Interviewer: The target is a YwqK family antitoxin from Aquirufa, possibly a single domain of it: MEVDFTEVRVLFLSSILASSFLSCQPKEEMMVNATQAKVAWVAGRMTLNNEVFSGALFQIYPNTKDTASVEHYVQGLEDGIWRKYYPSGQLYEIRAYDHGKKTGTYEAWWENGKRMRVFEFDNDEYQGVCREWNIEGQLIREMHYEKGHEQGAQKMFYDNGKIRSNYLVLDGRRYGLLGTKNCRNISEKVFSN

The starting design is a 90-residue minibinder: NEEEALSELNEALDNLSEKMDQFEDGEASAEEVEEAIIEVLRAALFINNASMIETILYMAYEYPEEIGLEELSKEAEELLKQLREKKDSL

Computed backbone of the complex, before any changes:
């Protein structure tokens, strides 16, 4: 009889505090390999083997034992800190969820360890400063958001460091150099004598 | 207050955008565009956001070249100096 040691493992942590022992129960988190279970989304909730899932769902790279991602769910909703890894084992991405909503800081790295992205979220919406860098470590995008919308200074650069866009967004209007998508032809001038 | 400062800046930027469009159509002079830039710089002195001030400084350096204005007035240069100092203090 062969036993598959990659199956679900249940970890129990028991902790009883003197002041709250009736309500203090260890948090149980199941860890499930995604390739060994039927994963489906039903009415906006993740189910595992036809049941709403709470726990960690991990994936491995094919034909390896190397973790590709770890996802967490509470009652079928995304929750906690999600991680993705390069095949090398280096961290590729960290993202946070709260009751199915993106929250906090999203971070991503190039495989050489240099920062790729740092985004801020509140309730599924971009909030605050969002930055991106190319693989050489040069900043290529810096955007400011409030409640999911651009607000304030917005900058983009080409890989060679030349400015691509540099504009303000105030009250839904853009002012300045908008870049190639919304290029204002400000380099052509009509001079009168 | 901050809300008033942002409102004044927004009005100045709208005016500058209009003057730039009018200049491109031959309906405004380079001096009228510079007056609009000066109004933006004055409004920016009440803004407490360094990244916004940096973008305003960028516009104030780029737009004069685009309209063929070789030198800014003494007033505009003084406002640029004050605005750079404010940005650096934030």
């Amino acid at each position: 009889m062969e036993v598959d040691f990659t199956e679900v493992r249940v970890l129990f942590l028991s902790s009883i505090l003197a002041s709250s022992f009736l309500s203090c129960q260890p948090k149980e988190e199941m860890m499930v390999n995604a390739t060994q279970a039927k994963v489906a989304w039903v009415a906006g909730r993740m189910t595992l083997n036809n049941e709403v899932f709470s726990g960690a769902l991990f994936q491995i790279y094919p034909n390896t034992k190397d973790t590709a991602s770890v996802e967490h769910y509470v009652q079928g909703l995304e929750d906690g800190i999600w991680r993705k890894y390069y095949p090398s084992g280096q961290l590729y991405e960290i993202r946070a969820y709260d009751h199915g909503k993106k929250t906090g800081t999203y971070e991503a790295w190039w495989e050489n360890g240099k920062r790729m992205r740092v985004f801020e979220f509140d309730n599924d919406e971009y909030q605050g400063v969002c930055r991106e860098w190319n693989i050489e470590g040069q900043l290529i995008r810096e955007m400011h958001y409030e409640k999911g919308h651009e607000q304030g200074a917005q900058k983009m650069f080409y890989d060679n460091g030349k400015i691509r866009s540099n504009y303000l967004v105030l009250d839904g209007r853009r002012y300045g150099l908008l870049g190639t998508k919304n290029c204002r032809n400000i380099s052509e001038k009509v001079f009168s004598n | 207050n901050e809300e008033e400062a942002l409102s004044e800046l927004n009005e100045a930027l709208d005016n500058l955008s209009e003057k730039m469009d009018q200049f491109e159509d031959g309906e405004a002079s380079a001096e009228e565009v510079e007056e609009a830039i000066i109004e933006v710089l004055r409004a920016a002195l009440f803004i407490n956001n360094a990244s916004m001030i940096e973008t305003i400084l960028y516009m104030a350096y780029e737009y004069p070249e685009e309209i063929g204005l070789e030198e800014l007035s003494k007033e505009a240069e003084e406002l640029l100096k004050q605005l750079r100092e404010k940005k650096d203090s934030l």

Where do they meet?

Designer: Binder helices 1 and 3 lie against target strands and loops. The site offers nonpolar surface at Leu168, Leu170, Tyr175 and Leu177, and polar groups at Lys155, Asn166 and Arg173. Residues numbered above 100 are always the target's, and the rest are the binder's. All structures are modelled, so every effect on binding is a prediction, not a measurement.

Interviewer: Each trial is compared with the template, the best design so far. What does Met52Ile do?

Designer: It is predicted to impair binding severely. Met52, on helix 3, rests against Gly152, Leu168 and Leu170, whereas the isoleucine variant cannot be placed reliably. A shorter, branched side chain probably fits this patch less well than flexible methionine.

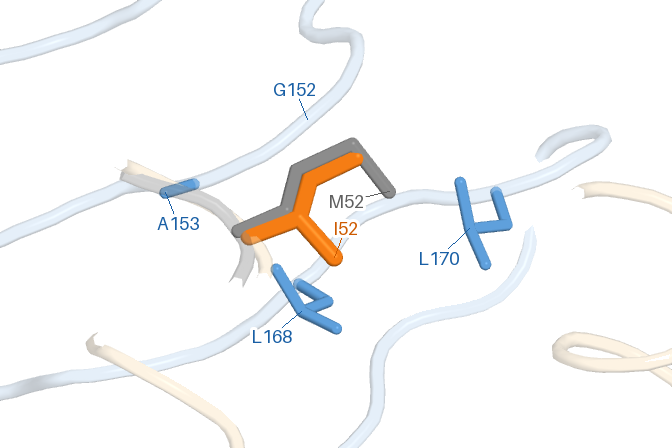
Met52Ile overlaid on the template's pose near Gly152, Leu168 and Leu170, with the old side chain gray, the new one orange and target residues blue. Throughout, dashed lines are the polar contacts of just the one model drawn; only those that persist from model to model count as bonds in the text.

Interviewer: What about Asn10Ile, Met20His, Asp21Glu and Glu62Gln together?

Designer: They are predicted to improve binding, and this becomes the template. Ile10 gives up asparagine's hydrogen bond to Tyr175 but offers Leu170 a nonpolar partner. Gln62 gains contact with Leu177 and Ile186, His20 grazes Leu177, and the salt bridges from positions 21 and 24 to Arg184 disappear. The binder also shifts, bringing Leu6 onto Leu170 and Glu66 onto Leu177, so no single mutation can take the credit.

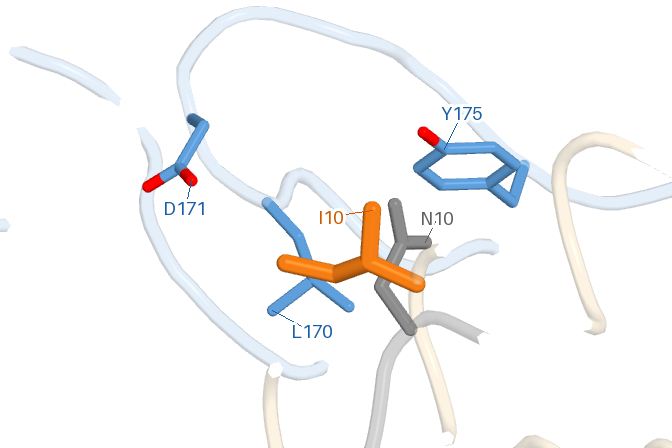
Asn10Ile beside Leu170, Asp171 and Tyr175.

Interviewer: And Leu13Ala, on helix 1?

Designer: That is predicted to be deleterious. Alanine still touches Tyr175, but presumably covers less of the ring than leucine does. Met52 also loses contact with Leu170, although Leu9 gains it.

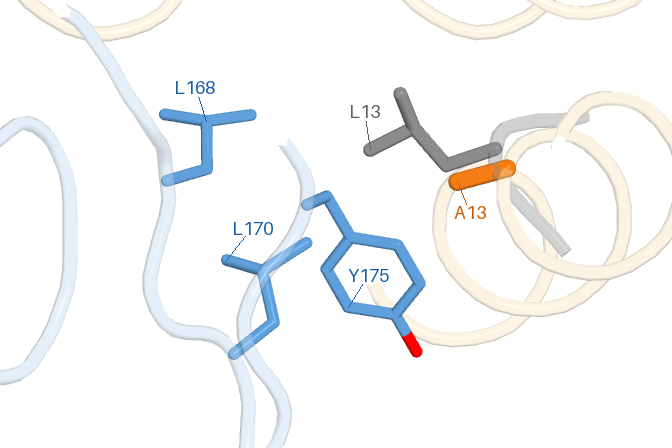
Leu13Ala with Leu168, Leu170 and Tyr175.

Interviewer: How does Glu54Trp fare?

Designer: It is predicted to destabilize the complex. Tryptophan keeps contact with Lys155 and Phe191 and adds Phe157, Ile163 and Asn166, but it cannot form glutamate's salt bridge to Lys155. The charge pair seems to be worth more than the added surface.

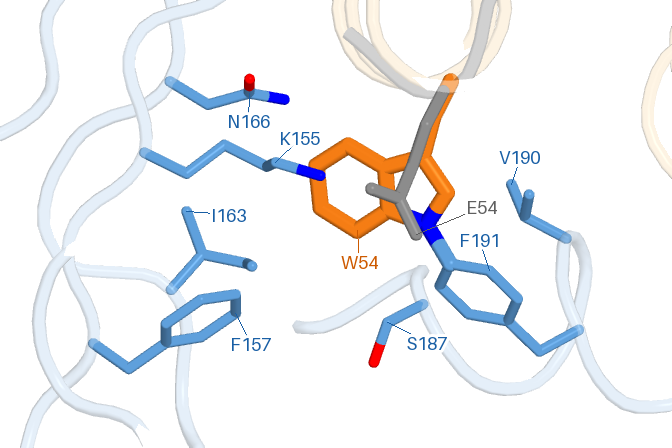
Glu54Trp among Lys155, Phe157, Ile163, Asn166 and Phe191.

Interviewer: What happens next door, with Thr55Ser?

Designer: The mutation is predicted to be beneficial, and it joins the template. Serine keeps threonine's hydrogen bond to Lys155, its backbone hydrogen bond to Asn166 and its contact with Leu168. It loses some packing against Asn166 and Tyr167 but adds a side-chain hydrogen bond to Asn166. Dropping the methyl group may let the hydroxyl sit better against the strand.

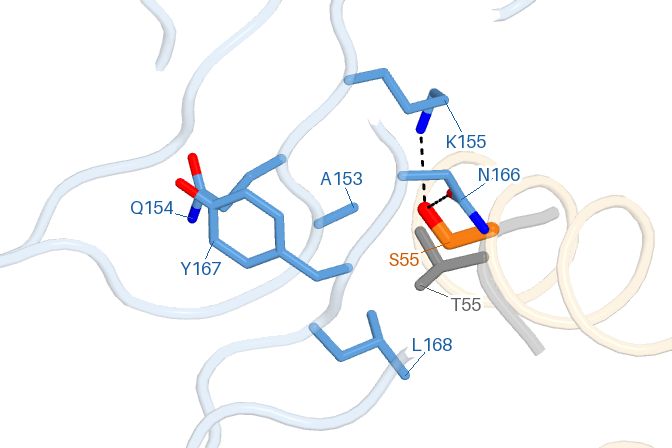
Thr55Ser facing Lys155, Asn166, Tyr167 and Leu168.

Interviewer: Does Asp14Glu make a difference?

Designer: It is predicted to be neutral, so the template keeps aspartate. Either acid forms a salt bridge with Arg173, and either touches and hydrogen-bonds to Tyr175. The extra length appears easy to accommodate.

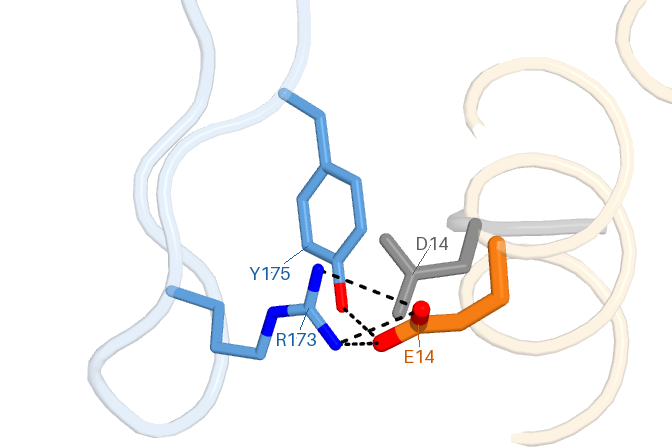
Asp14Glu next to Arg173 and Tyr175.

Interviewer: How about Leu6Lys, Glu54Asp, Ser55Ile and Glu66Gly?

Designer: The set is predicted to be very harmful. No dependable binding mode emerges, so I can only reason from the template. Lys6 puts a charge by Leu170, Asp54 has less reach toward Lys155, and Ile55 replaces a bonding hydroxyl with bulk. Gly66 removes the side chain that meets Leu177 and pairs with Lys181. Any of these could contribute.

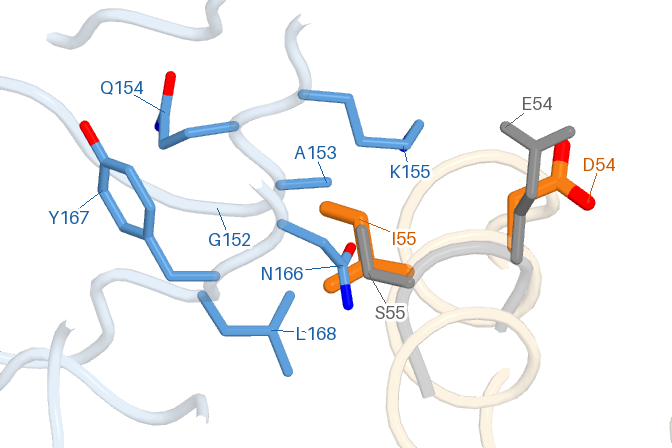
Ser55Ile and Glu54Asp laid onto the template's pose near Lys155, Asn166 and Leu168.

Interviewer: And Glu24Gln?

Designer: It is predicted to be harmless, though no gain, and is not kept. Neither side chain makes lasting contact with the target in this pose, which probably explains why the charge matters little.

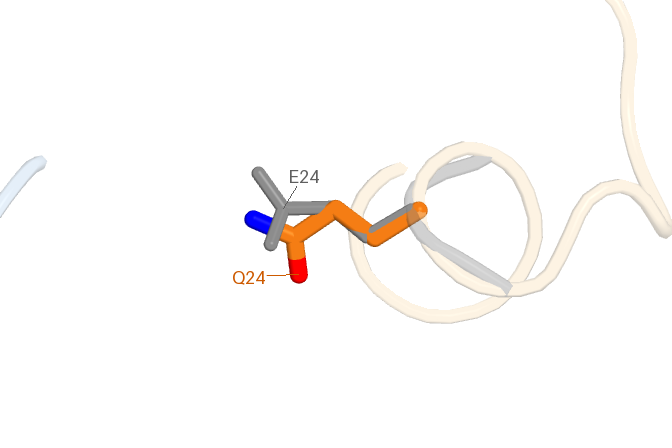
Glu24Gln with the old binder laid onto the new pose and no target residue near enough to draw.

Interviewer: What if Asp14Glu comes with Glu54Lys and Glu66Ile?

Designer: That is predicted to destabilize the complex greatly, leaving its arrangement uncertain. Asp14Glu alone is neutral, so suspicion falls on the other two. Lys54 would face Lys155 with a like charge, and Ile66 could not pair with Lys181.

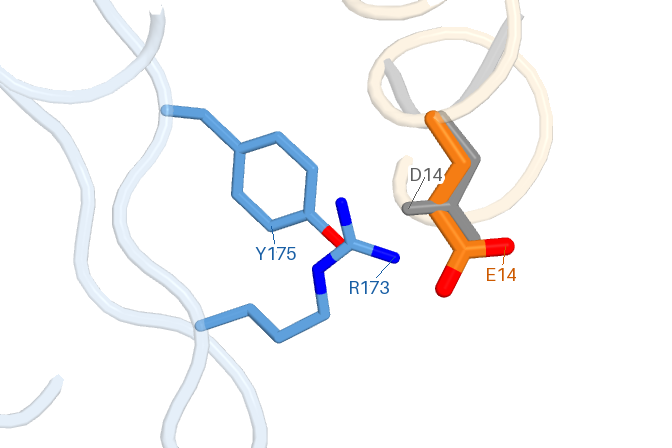
Asp14Glu overlaid on the template's pose beside Arg173 and Tyr175.

Interviewer: Take Leu13Ala, Ser17Glu, Glu24Trp and Gln62Arg.

Designer: Together they are predicted to impair binding sharply. Ala13 and Glu17 touch Tyr175, Arg62 reaches Ile186 as well as Leu177, and Trp24 finds no partner. But the binder shifts: Leu6 and Met52 leave Leu170, and Ser51 loses its backbone hydrogen bond to Lys155. Leu13Ala is a likely contributor, given its earlier result, but may not account for the whole loss.

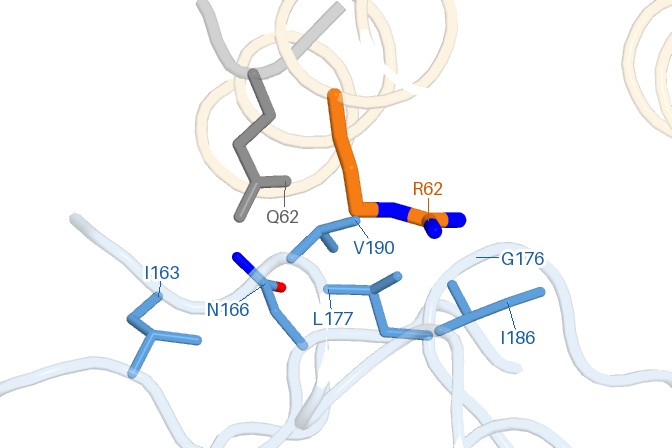
Gln62Arg near Asn166, Leu177 and Ile186.

Interviewer: What comes of Leu9Gln, Ser55Lys and Gln62Leu?

Designer: They are predicted to be strongly deleterious, and the modelled binder finds no convincing position. In the template, Leu9 only brushes Leu170 and Gln62 lies against Leu177. My suspect is Lys55, long and positive where a small hydroxyl bonds to Lys155 and Asn166, but this trial does not isolate it.

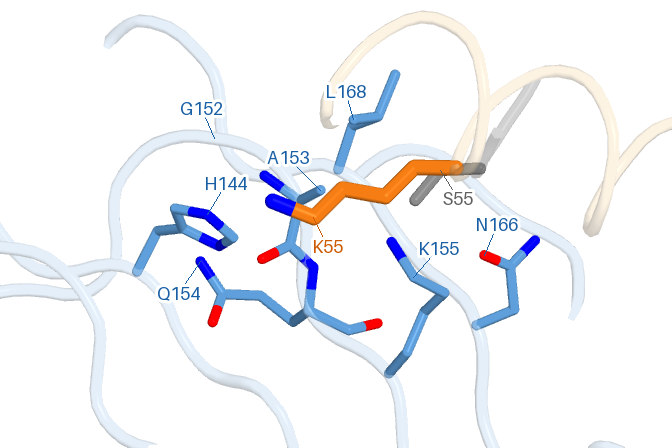
Ser55Lys laid onto the template's pose by Lys155, Asn166 and Leu168.

Interviewer: And reversing a charge with Asp14Lys?

Designer: That is predicted to be neutral, and the template stands. The salt bridge to Arg173 and the hydrogen bond to Tyr175 go, yet lysine lies along both residues despite sharing arginine's charge. Elsewhere, Gln62 gains a hydrogen bond to Asn166 and Glu65 pairs with Arg184. Those may compensate, or the original salt bridge may contribute little.

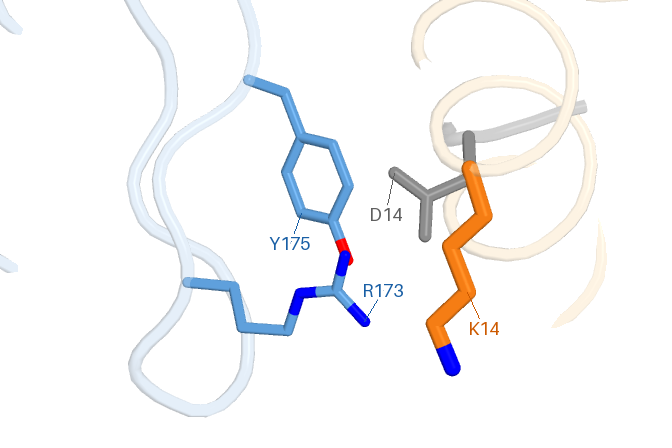
Asp14Lys alongside Arg173 and Tyr175.

Interviewer: What do Leu6Phe, Ile10His and Met59Val do?

Designer: They are predicted to destabilize the complex badly, with no trustworthy placement to inspect. Rings replace the aliphatic side chains at 6 and 10 that meet Leu170, and valine may be too short to reach Gly176 as Met59 does. Their effects cannot be separated.

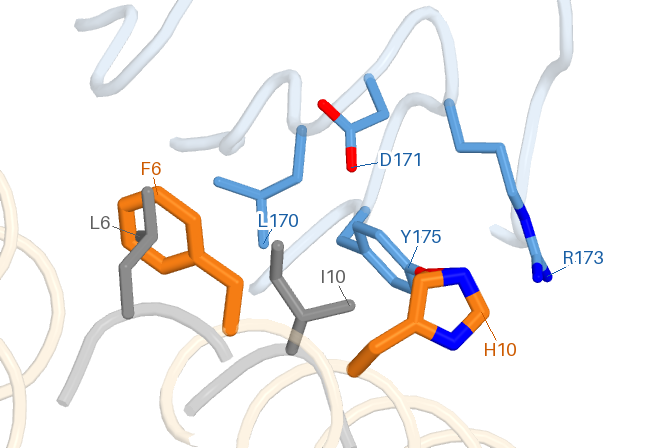
Ile10His and Leu6Phe near Leu170, Asp171, Arg173 and Tyr175.

Interviewer: How do Ser7Ala, Ser17Thr and Met20's replacement changing again, as His20Asn, turn out?

Designer: The combination is predicted to be harmful. Position 7 stays clear of the target. Thr17 meets Gly179 and Thr180, hydrogen-bonding to the latter's backbone, and Asn20 touches Leu178. Meanwhile Tyr58 loses Asn166 and Tyr63 loses Leu177. With gains as well as losses, the contacts do not clearly explain the result.

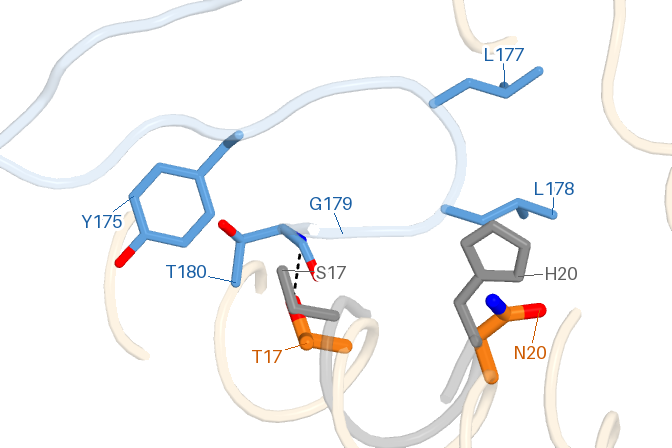
Ser17Thr and His20Asn by Tyr175 and the stretch from Leu177 to Thr180.

Interviewer: And Glu21Asp, Ser51Asn and Tyr63Asn?

Designer: Those are predicted to impair binding heavily. Position 21 has no lasting contact either way. Asn51 touches His144 but lacks serine's hydrogen bond to it and the backbone bond to Lys155. Asn63 only skims Leu177, where tyrosine sits against it, and Glu66 leaves that leucine as the binder shifts. Helix 3 appears to loosen at both ends of its contact surface.

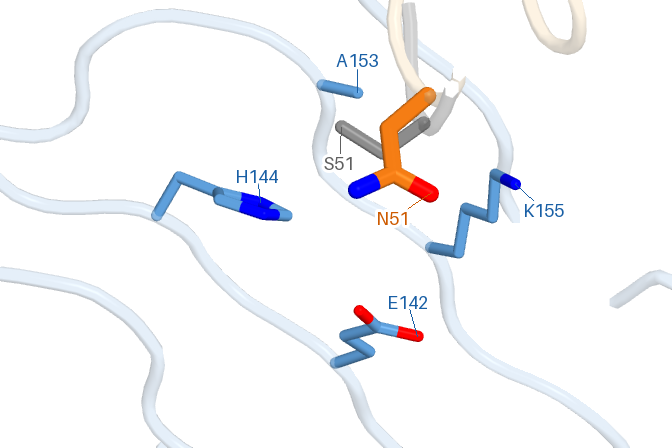
Ser51Asn near Glu142, His144 and Lys155.

Interviewer: What about Asp14Glu, Ser17Thr and Tyr58Ile?

Designer: This set is predicted to stabilize the complex and becomes the template. Glu14 keeps aspartate's interactions and also lies against Arg173, while Thr17, like serine, just grazes Tyr175. Ile58 retains Ile163 and Asn166 but gives up Lys155 and Phe157. Met59 gains Tyr167, Gln62 trades Leu177 for a hydrogen bond to Asn166, and Ser55 loses its bond to Lys155. The smaller residue at 58 may let helix 3 settle better, though it is never tried alone.

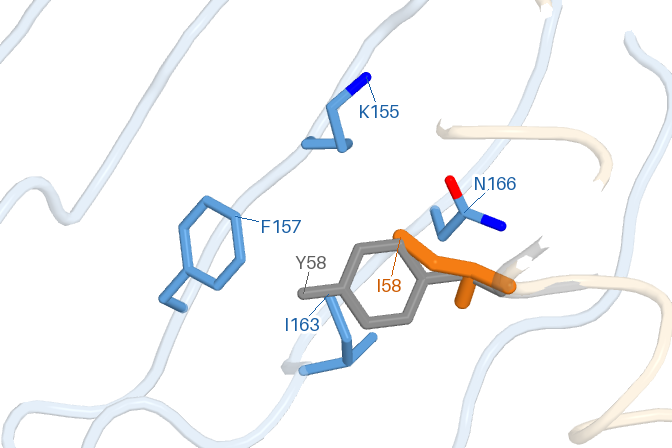
Tyr58Ile with Lys155, Phe157, Ile163 and Asn166.

Interviewer: Which design comes out best overall?

Designer: That last one, which carries Asn10Ile, Asp14Glu, Ser17Thr, Met20His, Asp21Glu, Thr55Ser, Tyr58Ile and Glu62Gln. It is predicted to improve binding greatly over the start, with a confidently modelled interface: NEEEALSELIEALENLTEKHEQFEDGEASAEEVEEAIIEVLRAALFINNASMIESILIMAYQYPEEIGLEELSKEAEELLKQLREKKDSL

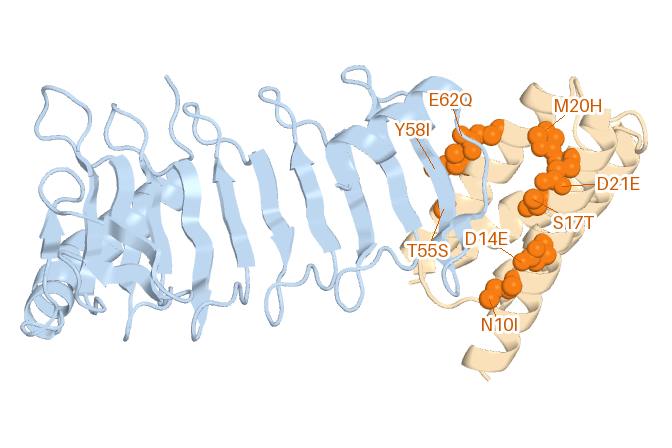
The final complex, with the target pale blue, the binder pale orange and side chains that differ from the start as orange spheres.

Interviewer: So what does this target want from a binder?

Designer: The predictions favor nonpolar cover for Leu168, Leu170 and Tyr175, supplied by Leu6, Ile10, Leu13, Met52, Ile56 and Met59. Single mutations give the clearest support for methionine at 52, leucine at 13, glutamate at 54 to pair with Lys155, and a small hydroxyl at 55 to bond with Asn166. Grouped mutations suggest, less firmly, serine at 51, isoleucine at 58 by Ile163, glutamine at 62, and Tyr63 and Glu66 against Leu177. Position 14 tolerates either charge, and 24 accepts glutamate or glutamine.

They disfavor isoleucine at 52, shrinking 13 and trading away the acid at 54. Bulk at 55 is probably best avoided too. Touching more of the target is no guarantee of a predicted gain, as tryptophan at 54 shows.